The target is a DRBM domain-containing protein from Agaricomycetes.

Target sequence: MDSNHYRMQLNNYLQSRRELELDWRMSHEGPNHAPIWTAKAYIGEREYGAGRGTSQGAAKEAAAKVVLDNLKKNP

Starting antibody Fv, numbered sequentially along each chain: VH: QVQLQQPGAELVKPGASVKLSCKASGYTFTFYAMNWVKQRPGQGLEWIGNIKPRKGDTNYNERFKSKATLTVDTSSSTAYMQLSSLTSDDSAVYYCARSWTAGGPFAYWGQGTLVTVSA VL: EIVMTQAAPSVPVTPGESVSISCRSSKSLIDLLGINELYWFLQRPGQSPQLLIYRASYRASGVPDRFSGSGSGTAFTLRISRVEAEDVGVYYCLQGVDGQPTFGAGTKLELK

Predicted structure:
């Protein structure tokens, strides 16, 4: 199963589509000692994925899975 | 509506340089790469390169690295291509074309600028 | 460099006929997501190129359904059923799989 390396897969895809630019938008909420992070990934005008996690990395990993799924869809 | 406005023609002398413009409207300029494409009279299409307006990152066709320089002015939503050391081989129509994620690198096209290098 | 080959430089046609235009690539155009990064364009006389087909088989907005694309990997076909006079022009295939897009040489559709 390749499910735990979604950020790496997304980066590899973007190296083949070098005209695309991924823009990460990070935020967090909750108590300071236990924040919940949200990562939103934009390509152009569209949010291609979002994810949540207990760290920025975990949130980005969850978002990257959604981005990969949406990139496979036809508009 | 996405529009890419280019001047119709440029007449230039051999050995000179020319700076072609592509003014974008109908979308947020910094979100999409701008490509440039050459077409000699009666000939096919050649990709020259592209530029990502937000950071100015460029990617060139190796054949054009010493000929073309791509820049942007984000305040005016305008992409530029400078062609240097012009010869008759540079006489062509030059298109700008905007990328789209699903539709690839050339989803939207300008009208083209005819560059004529006079002998 | 990925070489795109359109073997026929021109195809004569009578209005109402159906035609097919072929395109081959020197390498597979399937990207890391399993998507064929193959595109078709029409350039009518005196006009800019226009996107017809993206990802080998999907019509761009406003493109009539008499245009269809097929194929995968290294061999692709654009089919035009019931050709109309406005379909005259040069058809180009393009690969977008490696960040260095390359066009085929074009196939000119001409009325007989």
């Amino acid at each position: 199963m390749d499910s735990n390396h979604y950020r790496m897969q997304l980066n590899n895809y973007l190296q083949s589509r070098r005209e695309l630019e991924l823009d990460w938008r990070m935020s967090h909420e909750g108590p300071n000692h236990a924040p919940i992070w949200t990562a939103k990934a934009y390509i152009g005008e569209r949010e291609y994925g979002a994810g949540r996690g207990t760290s920025q990395g975990a949130a980005k990993e969850a978002a990257a899975k959604v981005v990969l799924d949406n990139l496979k869809k036809n508009p | 509506q996405v529009q890419l406005q280019q001047p119709g023609a440029e007449l230039v002398k051999p050995g000179a340089s020319v700076k072609l413009s592509c003014k974008a409207s109908g979308y947020t300029f910094t979100f999409y790469a701008m490509n440039w494409v050459k077409q000699r009279p009666g000939q096919g299409l050649e990709w020259i390169g592209n530029i990502k307006p937000r950071k100015g990152d460029t990617n060139y066709n190796e054949r054009f690295k010493s000929k073309a320089t791509l820049t942007v002015d984000t305040s005016s939503s305008t992409a530029y291509m400078q062609l240097s050391s012009l010869t008759s081989d540079d006489s062509a129509v030059y298109y700008c074309a905007r990328s789209w994620t699903a539709g690839g690198p050339f989803a939207y096209w300008g009208q083209g600028t005819l560059v004529t290098v006079s002998a | 460099e990925i070489v795109m080959t359109q073997a026929a430089p021109s195809v004569p046609v009578t209005p109402g006929e159906s035609v097919s235009i072929s395109c081959r690539s020197s390498k597979s155009l399937i990207d890391l997501l399993g998507i064929n990064e193959l595109y078709w364009f029409l350039q009518r006389p005196g006009q800019s190129p226009q996107l017809l087909i993206y990802r080998a088989s999907y019509r761009a907005s406003g493109v009539p359904d008499r245009f269809s694309g097929s194929g995968s990997g290294t061999a692709f076909t654009l089919r035009i059923s019931r050709v109309e006079a406005e379909d005259v022009g040069v058809y180009y295939c393009l690969q977008g799989v490696d960040g260095q897009p390359t066009f085929g040489a074009g196939t000119k559709l001409e009325l007989k």

All structures and binding outcomes here are predicted, and none has been measured.

Step 1 combines VL L32->G, L33->D, Y54->D and R55->K, and scores far below the starting design, which remains the template. In the template, VL L32 rests on target N12, VL L33 on target Y13, L71 and K72, and VL Y54 on target P75. VL R55 hydrogen-bonds to target N74 and the backbone of target L71 and K73. The variant cannot be placed reliably, plausibly because glycine and aspartate remove nonpolar packing and lysine cannot reproduce arginine's hydrogen bonds.

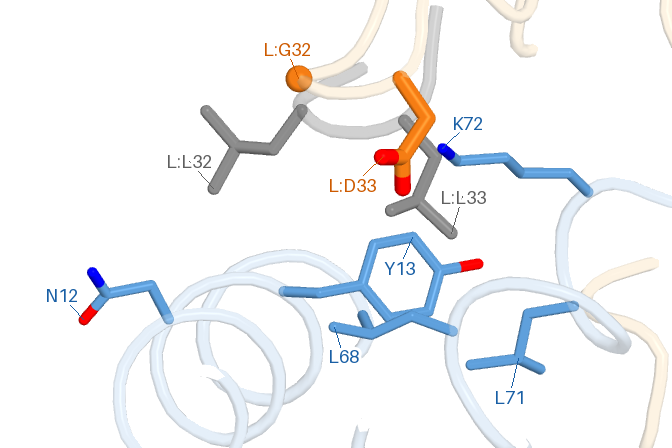
VL L33->D and L32->G overlaid on the template pose near target N12, Y13, L71 and K72, with old side chains gray, new ones orange and target residues blue. These views use one predicted model apiece and draw its polar contacts as dashes; the description keeps to bonds found in a majority of the models.

Step 2, VH R54->F with VL G99->L, also scores far below the template. VH R54 in CDR-H2 forms a salt bridge with target E21, while VL G99 in CDR-L3 bonds backbone to backbone with target S16. No dependable pose emerges. Phenylalanine cannot keep the charge pair and leucine may crowd the backbone contact, but their effects are not separated.

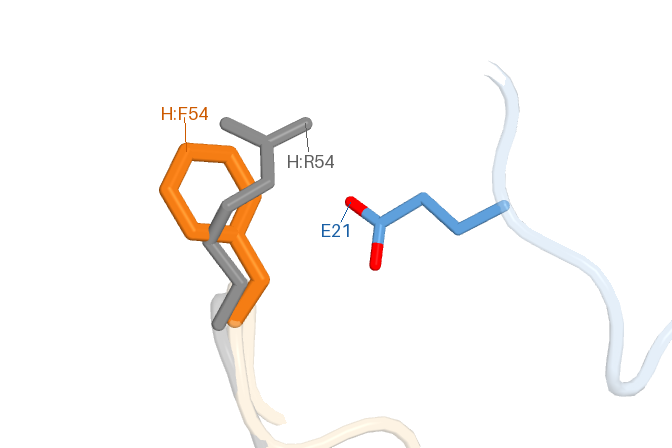
VH R54->F overlaid on the template pose beside target E21.

In step 3, VH R54->H joins VL E37->F, R55->W and V97->L, and the result scores far below the template. Its binding mode is uncertain. Rings replace the side chains that pair VH R54 with target E21, VL E37 with target R17, and VL R55 with the target's C-terminal segment, so lost polar contacts are a likely cause. VL V97 only grazes target S16.

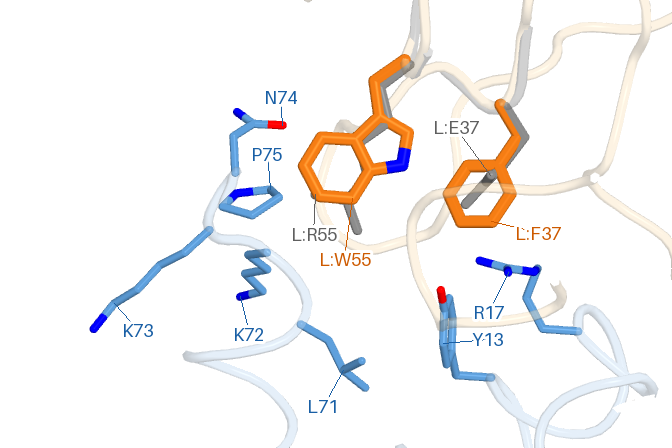
VL R55->W and E37->F overlaid on the template pose near target Y13, R17 and L71 to P75.

Step 4 introduces VH F31->S and A102->I and scores above the template. VH I102 in CDR-H3 lies against target P75, as alanine does, but offers more nonpolar surface. VH S31 keeps the contact with target G44 and gives up target E45, which VH T28 now engages through packing and hydrogen bonds. Either change could account for the gain, and both enter the template.

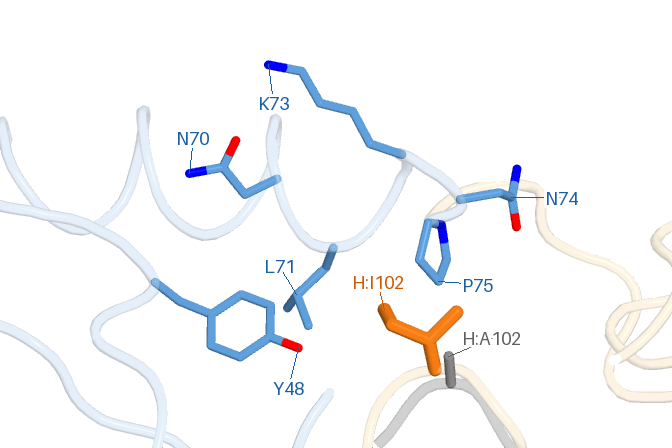
VH A102->I among target Y48, L71 and P75.

With VL V97->L and D98->S, step 5 scores level with the template and is not kept. Valine and leucine alike only brush target S16. The hydrogen bond from VL position 98 to target R18 persists, presumably because it uses the binder's backbone and does not need the aspartate side chain.

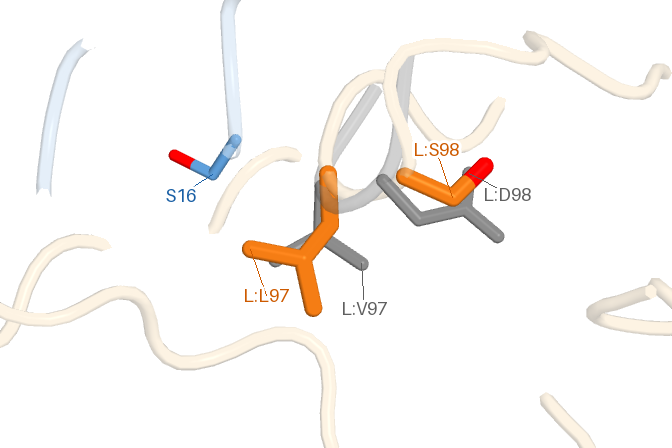
VL D98->S and V97->L near target S16.

Step 6 pairs VH W100->D with VL G99->S, and the variant scores above the template. VH position 100 trades tryptophan's packing against target P75 for a backbone hydrogen bond to target R17, and a negative charge may also suit the surroundings of that arginine. VL S99 retains the backbone bond with target S16 and adds contact with target R18. Both mutations are carried forward, with their separate contributions unknown.

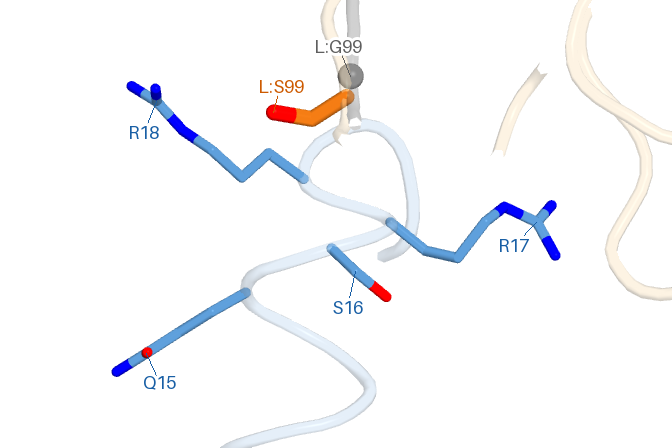
VL G99->S beside target Q15, S16, R17 and R18.

Step 7 makes VH G104->Y along with VL E37->F, R55->Q and Y58->Q. It scores far below the template and yields no trustworthy pose. VH G104 and VL E37 have only marginal contact in this template, whereas VL R55 and Y58 in CDR-L2 both hydrogen-bond to target N74. Glutamine may lack the reach of arginine and the packing face of tyrosine, and the new rings could crowd target R17.

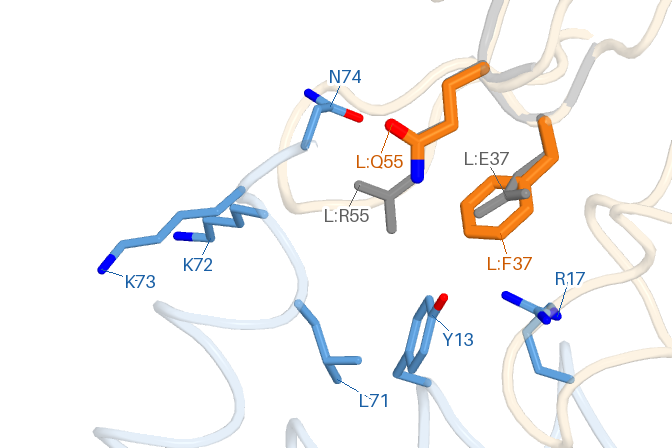
VL R55->Q and E37->F overlaid on the template pose near target Y13, R17 and L71 to N74.

VH Y32->I and VL R55->V make up step 8, which scores far below the template. VH Y32 in CDR-H1 covers target G44 and E45 and hydrogen-bonds to the latter's backbone, while VL R55 holds target L71, K73 and N74. Neither branched aliphatic side chain can form hydrogen bonds, which may explain why the variant has no well-defined placement.

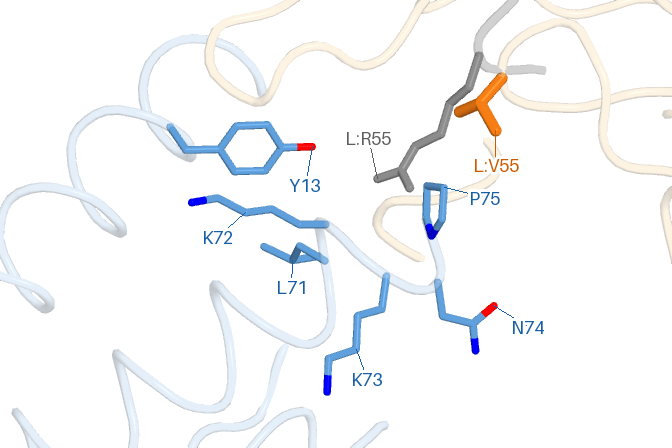
VL R55->V near target Y13 and L71 to P75.

Step 9 brings together VH S31->E, I102->D and P105->Y with VL R55->L, scoring far below the template. The complex is too uncertain to read new contacts from. VH E31 would put an acid near target E45, and VH D102 would put a charge where isoleucine meets nonpolar target L71 and P75. The VL arginine is again removed, while VH P105 has only a faint contact with target E19 to lose.

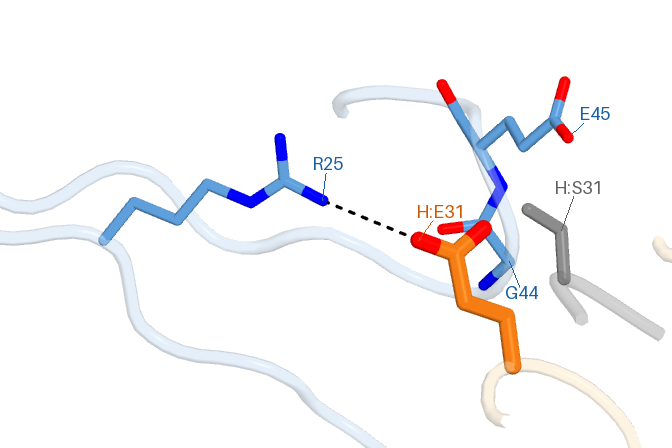
VH S31->E near target R25, G44 and E45.

In step 10, the reversion VH D100->W accompanies VH T101->L, and the pair scores below the template. Both positions keep their backbone hydrogen bonds to target R17, and VH L101 adds target L71 to threonine's contacts with target L20, I43 and Y48. VL S99 gains bonds to the backbone of target S16 and R18. However, VH I102 loses its packing against target L71, as does VH R54 against target E21. The larger side chains may displace their neighbors, though these mixed changes do not clearly explain the drop.

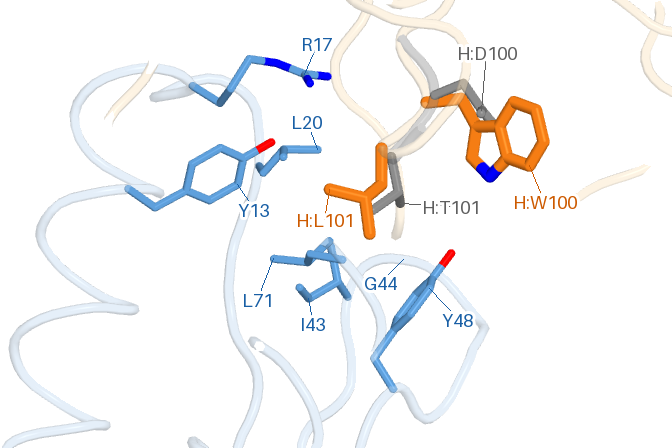
VH T101->L and D100->W among target R17, L20, I43, Y48 and L71.

Step 11, comprising VH A33->H, K52->H and D100->W plus VL L32->H, scores far below the template. VH A33 and K52 normally sit against target E19, with the lysine also bonding to the backbone of target R18, and VL L32 touches target N12. No credible pose results. Histidine may be too bulky for the alanine site and too short and weakly charged to replace lysine, and the tryptophan reversion may contribute.

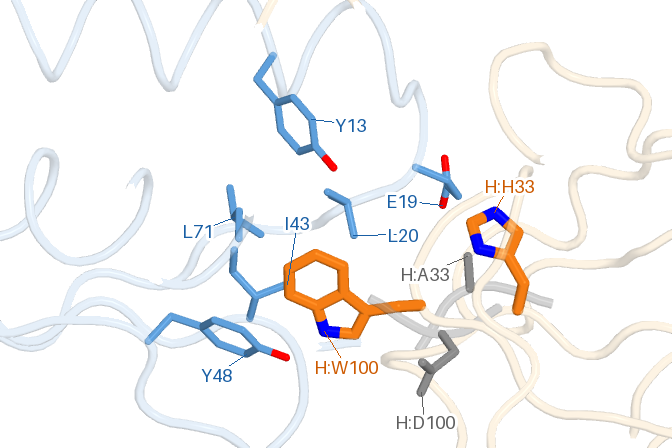
VH D100->W and A33->H near target E19, L20, I43 and Y48.

For step 12, VH S99->T and VL D98->T give a design that scores about the same as the template, which is retained. The added methyl group at VH position 99 turns a glancing contact with target E19 into packing, without evident benefit. VL position 98 stays at the fringe of target S16.

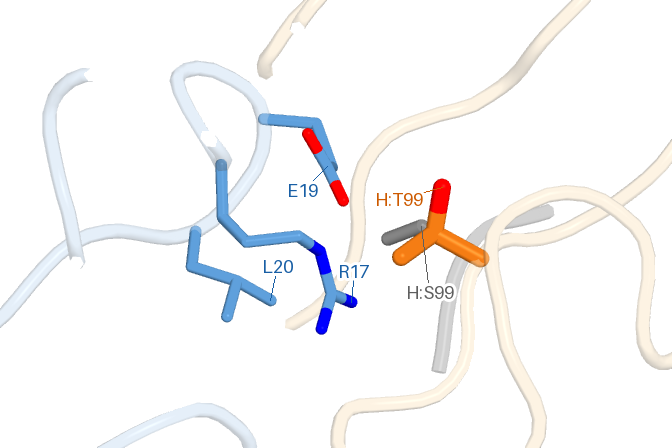
VH S99->T beside target R17, E19 and L20.

Step 13 applies VH S31->L, G104->E and P105->Y with VL L32->W and scores far below the template. Packing spreads: VH L31 reaches target E45, VH Y105 lies on target R17 and E19, and VL W32 extends to target Q9. Yet VH E104 finds no stable partner, VH D100 loses its backbone bond to target R17, and VH T28 and R54 lose packing against target E45 and E21, respectively. The added bulk appears to cost more in existing contacts than it supplies in new ones.

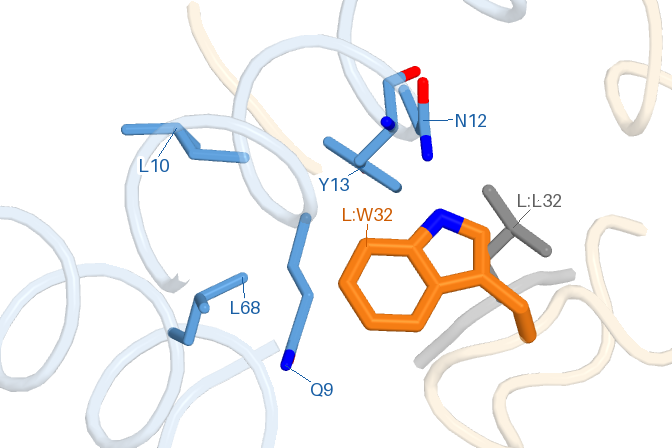
VL L32->W near target Q9, N12 and Y13.

Step 14 combines VH T101->E and P105->K with VL D31->L and G96->L; this design scores far below the template. VH E101 leaves target L20 and I43 and lies against target R46 and Y48, suggesting that the nonpolar patch disfavors a charge. VH K105 makes no lasting contact. Both new VL leucines engage target R17, but VH D100 loses its bond to that residue and VL R55 comes close to it, a likely source of repulsion.

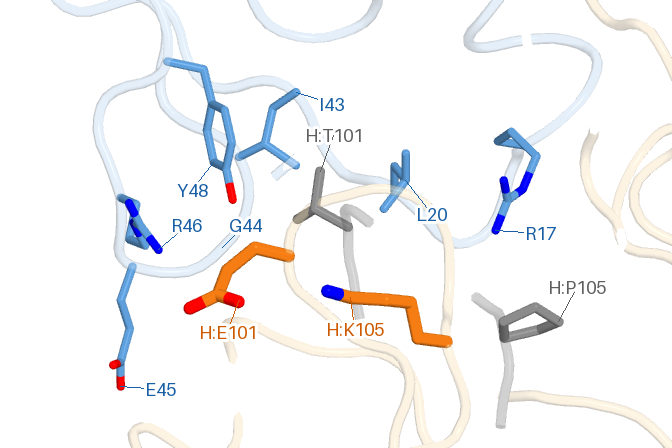
VH T101->E and P105->K near target R17, L20, I43, R46 and Y48.

The reversion VH S31->F, with VL D98->T, scores on a par with the template in step 15 and is not adopted. VH F31 again covers target G44 and E45, while VH T28 loses its contacts with target E45. These two ways of engaging the glutamate seem roughly equivalent. VL T98, like aspartate, only skims target S16.

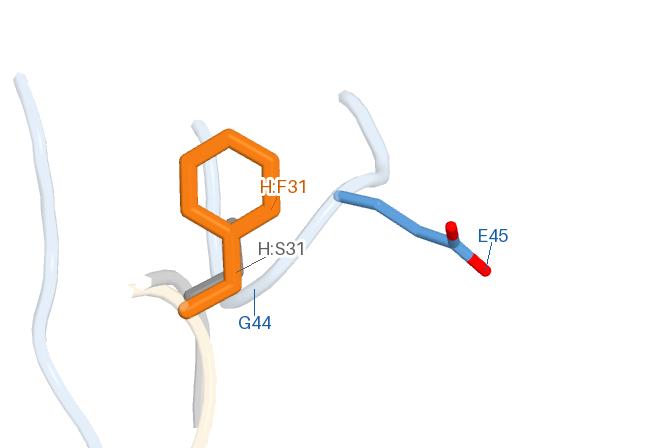
VH S31->F beside target G44 and E45.

Step 16 introduces VH S31->F, S99->T and G103->K with VL E37->A. It scores above the template, and all four mutations are kept. VH F31 takes over target E45 from VH T28, VH T99 packs against target E19, and VL S99 gains bonds to the backbone of target S16 and R18. VH K103 just reaches target P75, while VL A37 gives up glutamate's faint contact with target Y13 and R17. Because VH F31 and T99 each appear in neutral steps, the other mutations or the combination may be responsible, but the contacts do not settle this.

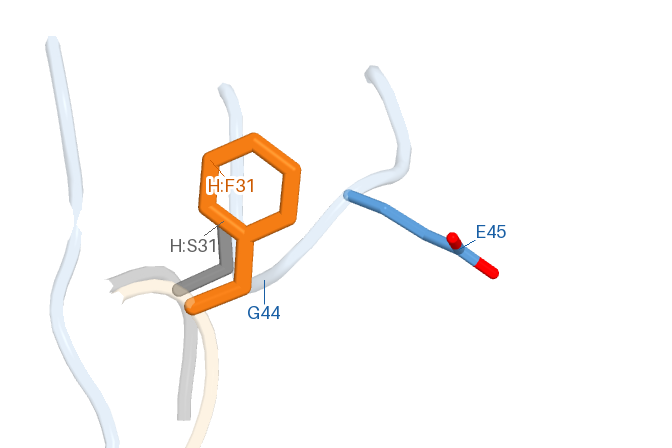
VH S31->F with target G44 and E45.

The best design carries the mutations of steps 4, 6 and 16 and scores far above the start, with a confidently predicted interface. Since VH position 31 returns to phenylalanine, the net mutations are VH S99->T, W100->D, A102->I and G103->K, and VL E37->A and G99->S.

Final sequence: VH: QVQLQQPGAELVKPGASVKLSCKASGYTFTFYAMNWVKQRPGQGLEWIGNIKPRKGDTNYNERFKSKATLTVDTSSSTAYMQLSSLTSDDSAVYYCARTDTIKGPFAYWGQGTLVTVSA VL: EIVMTQAAPSVPVTPGESVSISCRSSKSLIDLLGINALYWFLQRPGQSPQLLIYRASYRASGVPDRFSGSGSGTAFTLRISRVEAEDVGVYYCLQGVDSQPTFGAGTKLELK

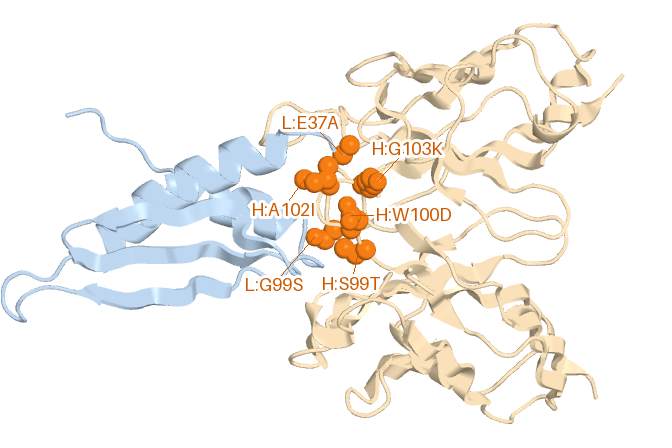
The whole final complex, with the target pale blue, the binder pale orange and side chains that differ from the start as orange spheres.

The predictions favor a binder that grips target Q15 to E19 largely through hydrogen bonds involving backbone atoms. Compact polar residues suit this role at VH D100, VH T101 and VL S99, supported by VH K52 and a small VH A33 against target E19. VH T101 also covers target L20, I43 and Y48, while aliphatic VH I102 and VL L33 meet the surface formed by target Y13, L71 and P75. The target's C-terminal segment is best matched by a hydrogen-bonding arginine at VL 55, flanked by tyrosines at VL 54 and 58. Elsewhere, aromatic VH Y32 suits target G44 and E45, and basic VH R54 suits target E21 and D23.

Every variant that replaces VL R55 or VH R54 scores far below its template, although neither is ever changed alone. With the same caveat, the predictions disfavor acids at VH 101, VH 102 and VL 33, and added bulk at VH 100, 101, 104 and 105 or VL 99. VH 31, VL 97 and VL 98 tolerate some variation, and extra packing is not favored when it displaces the polar contacts around target R17.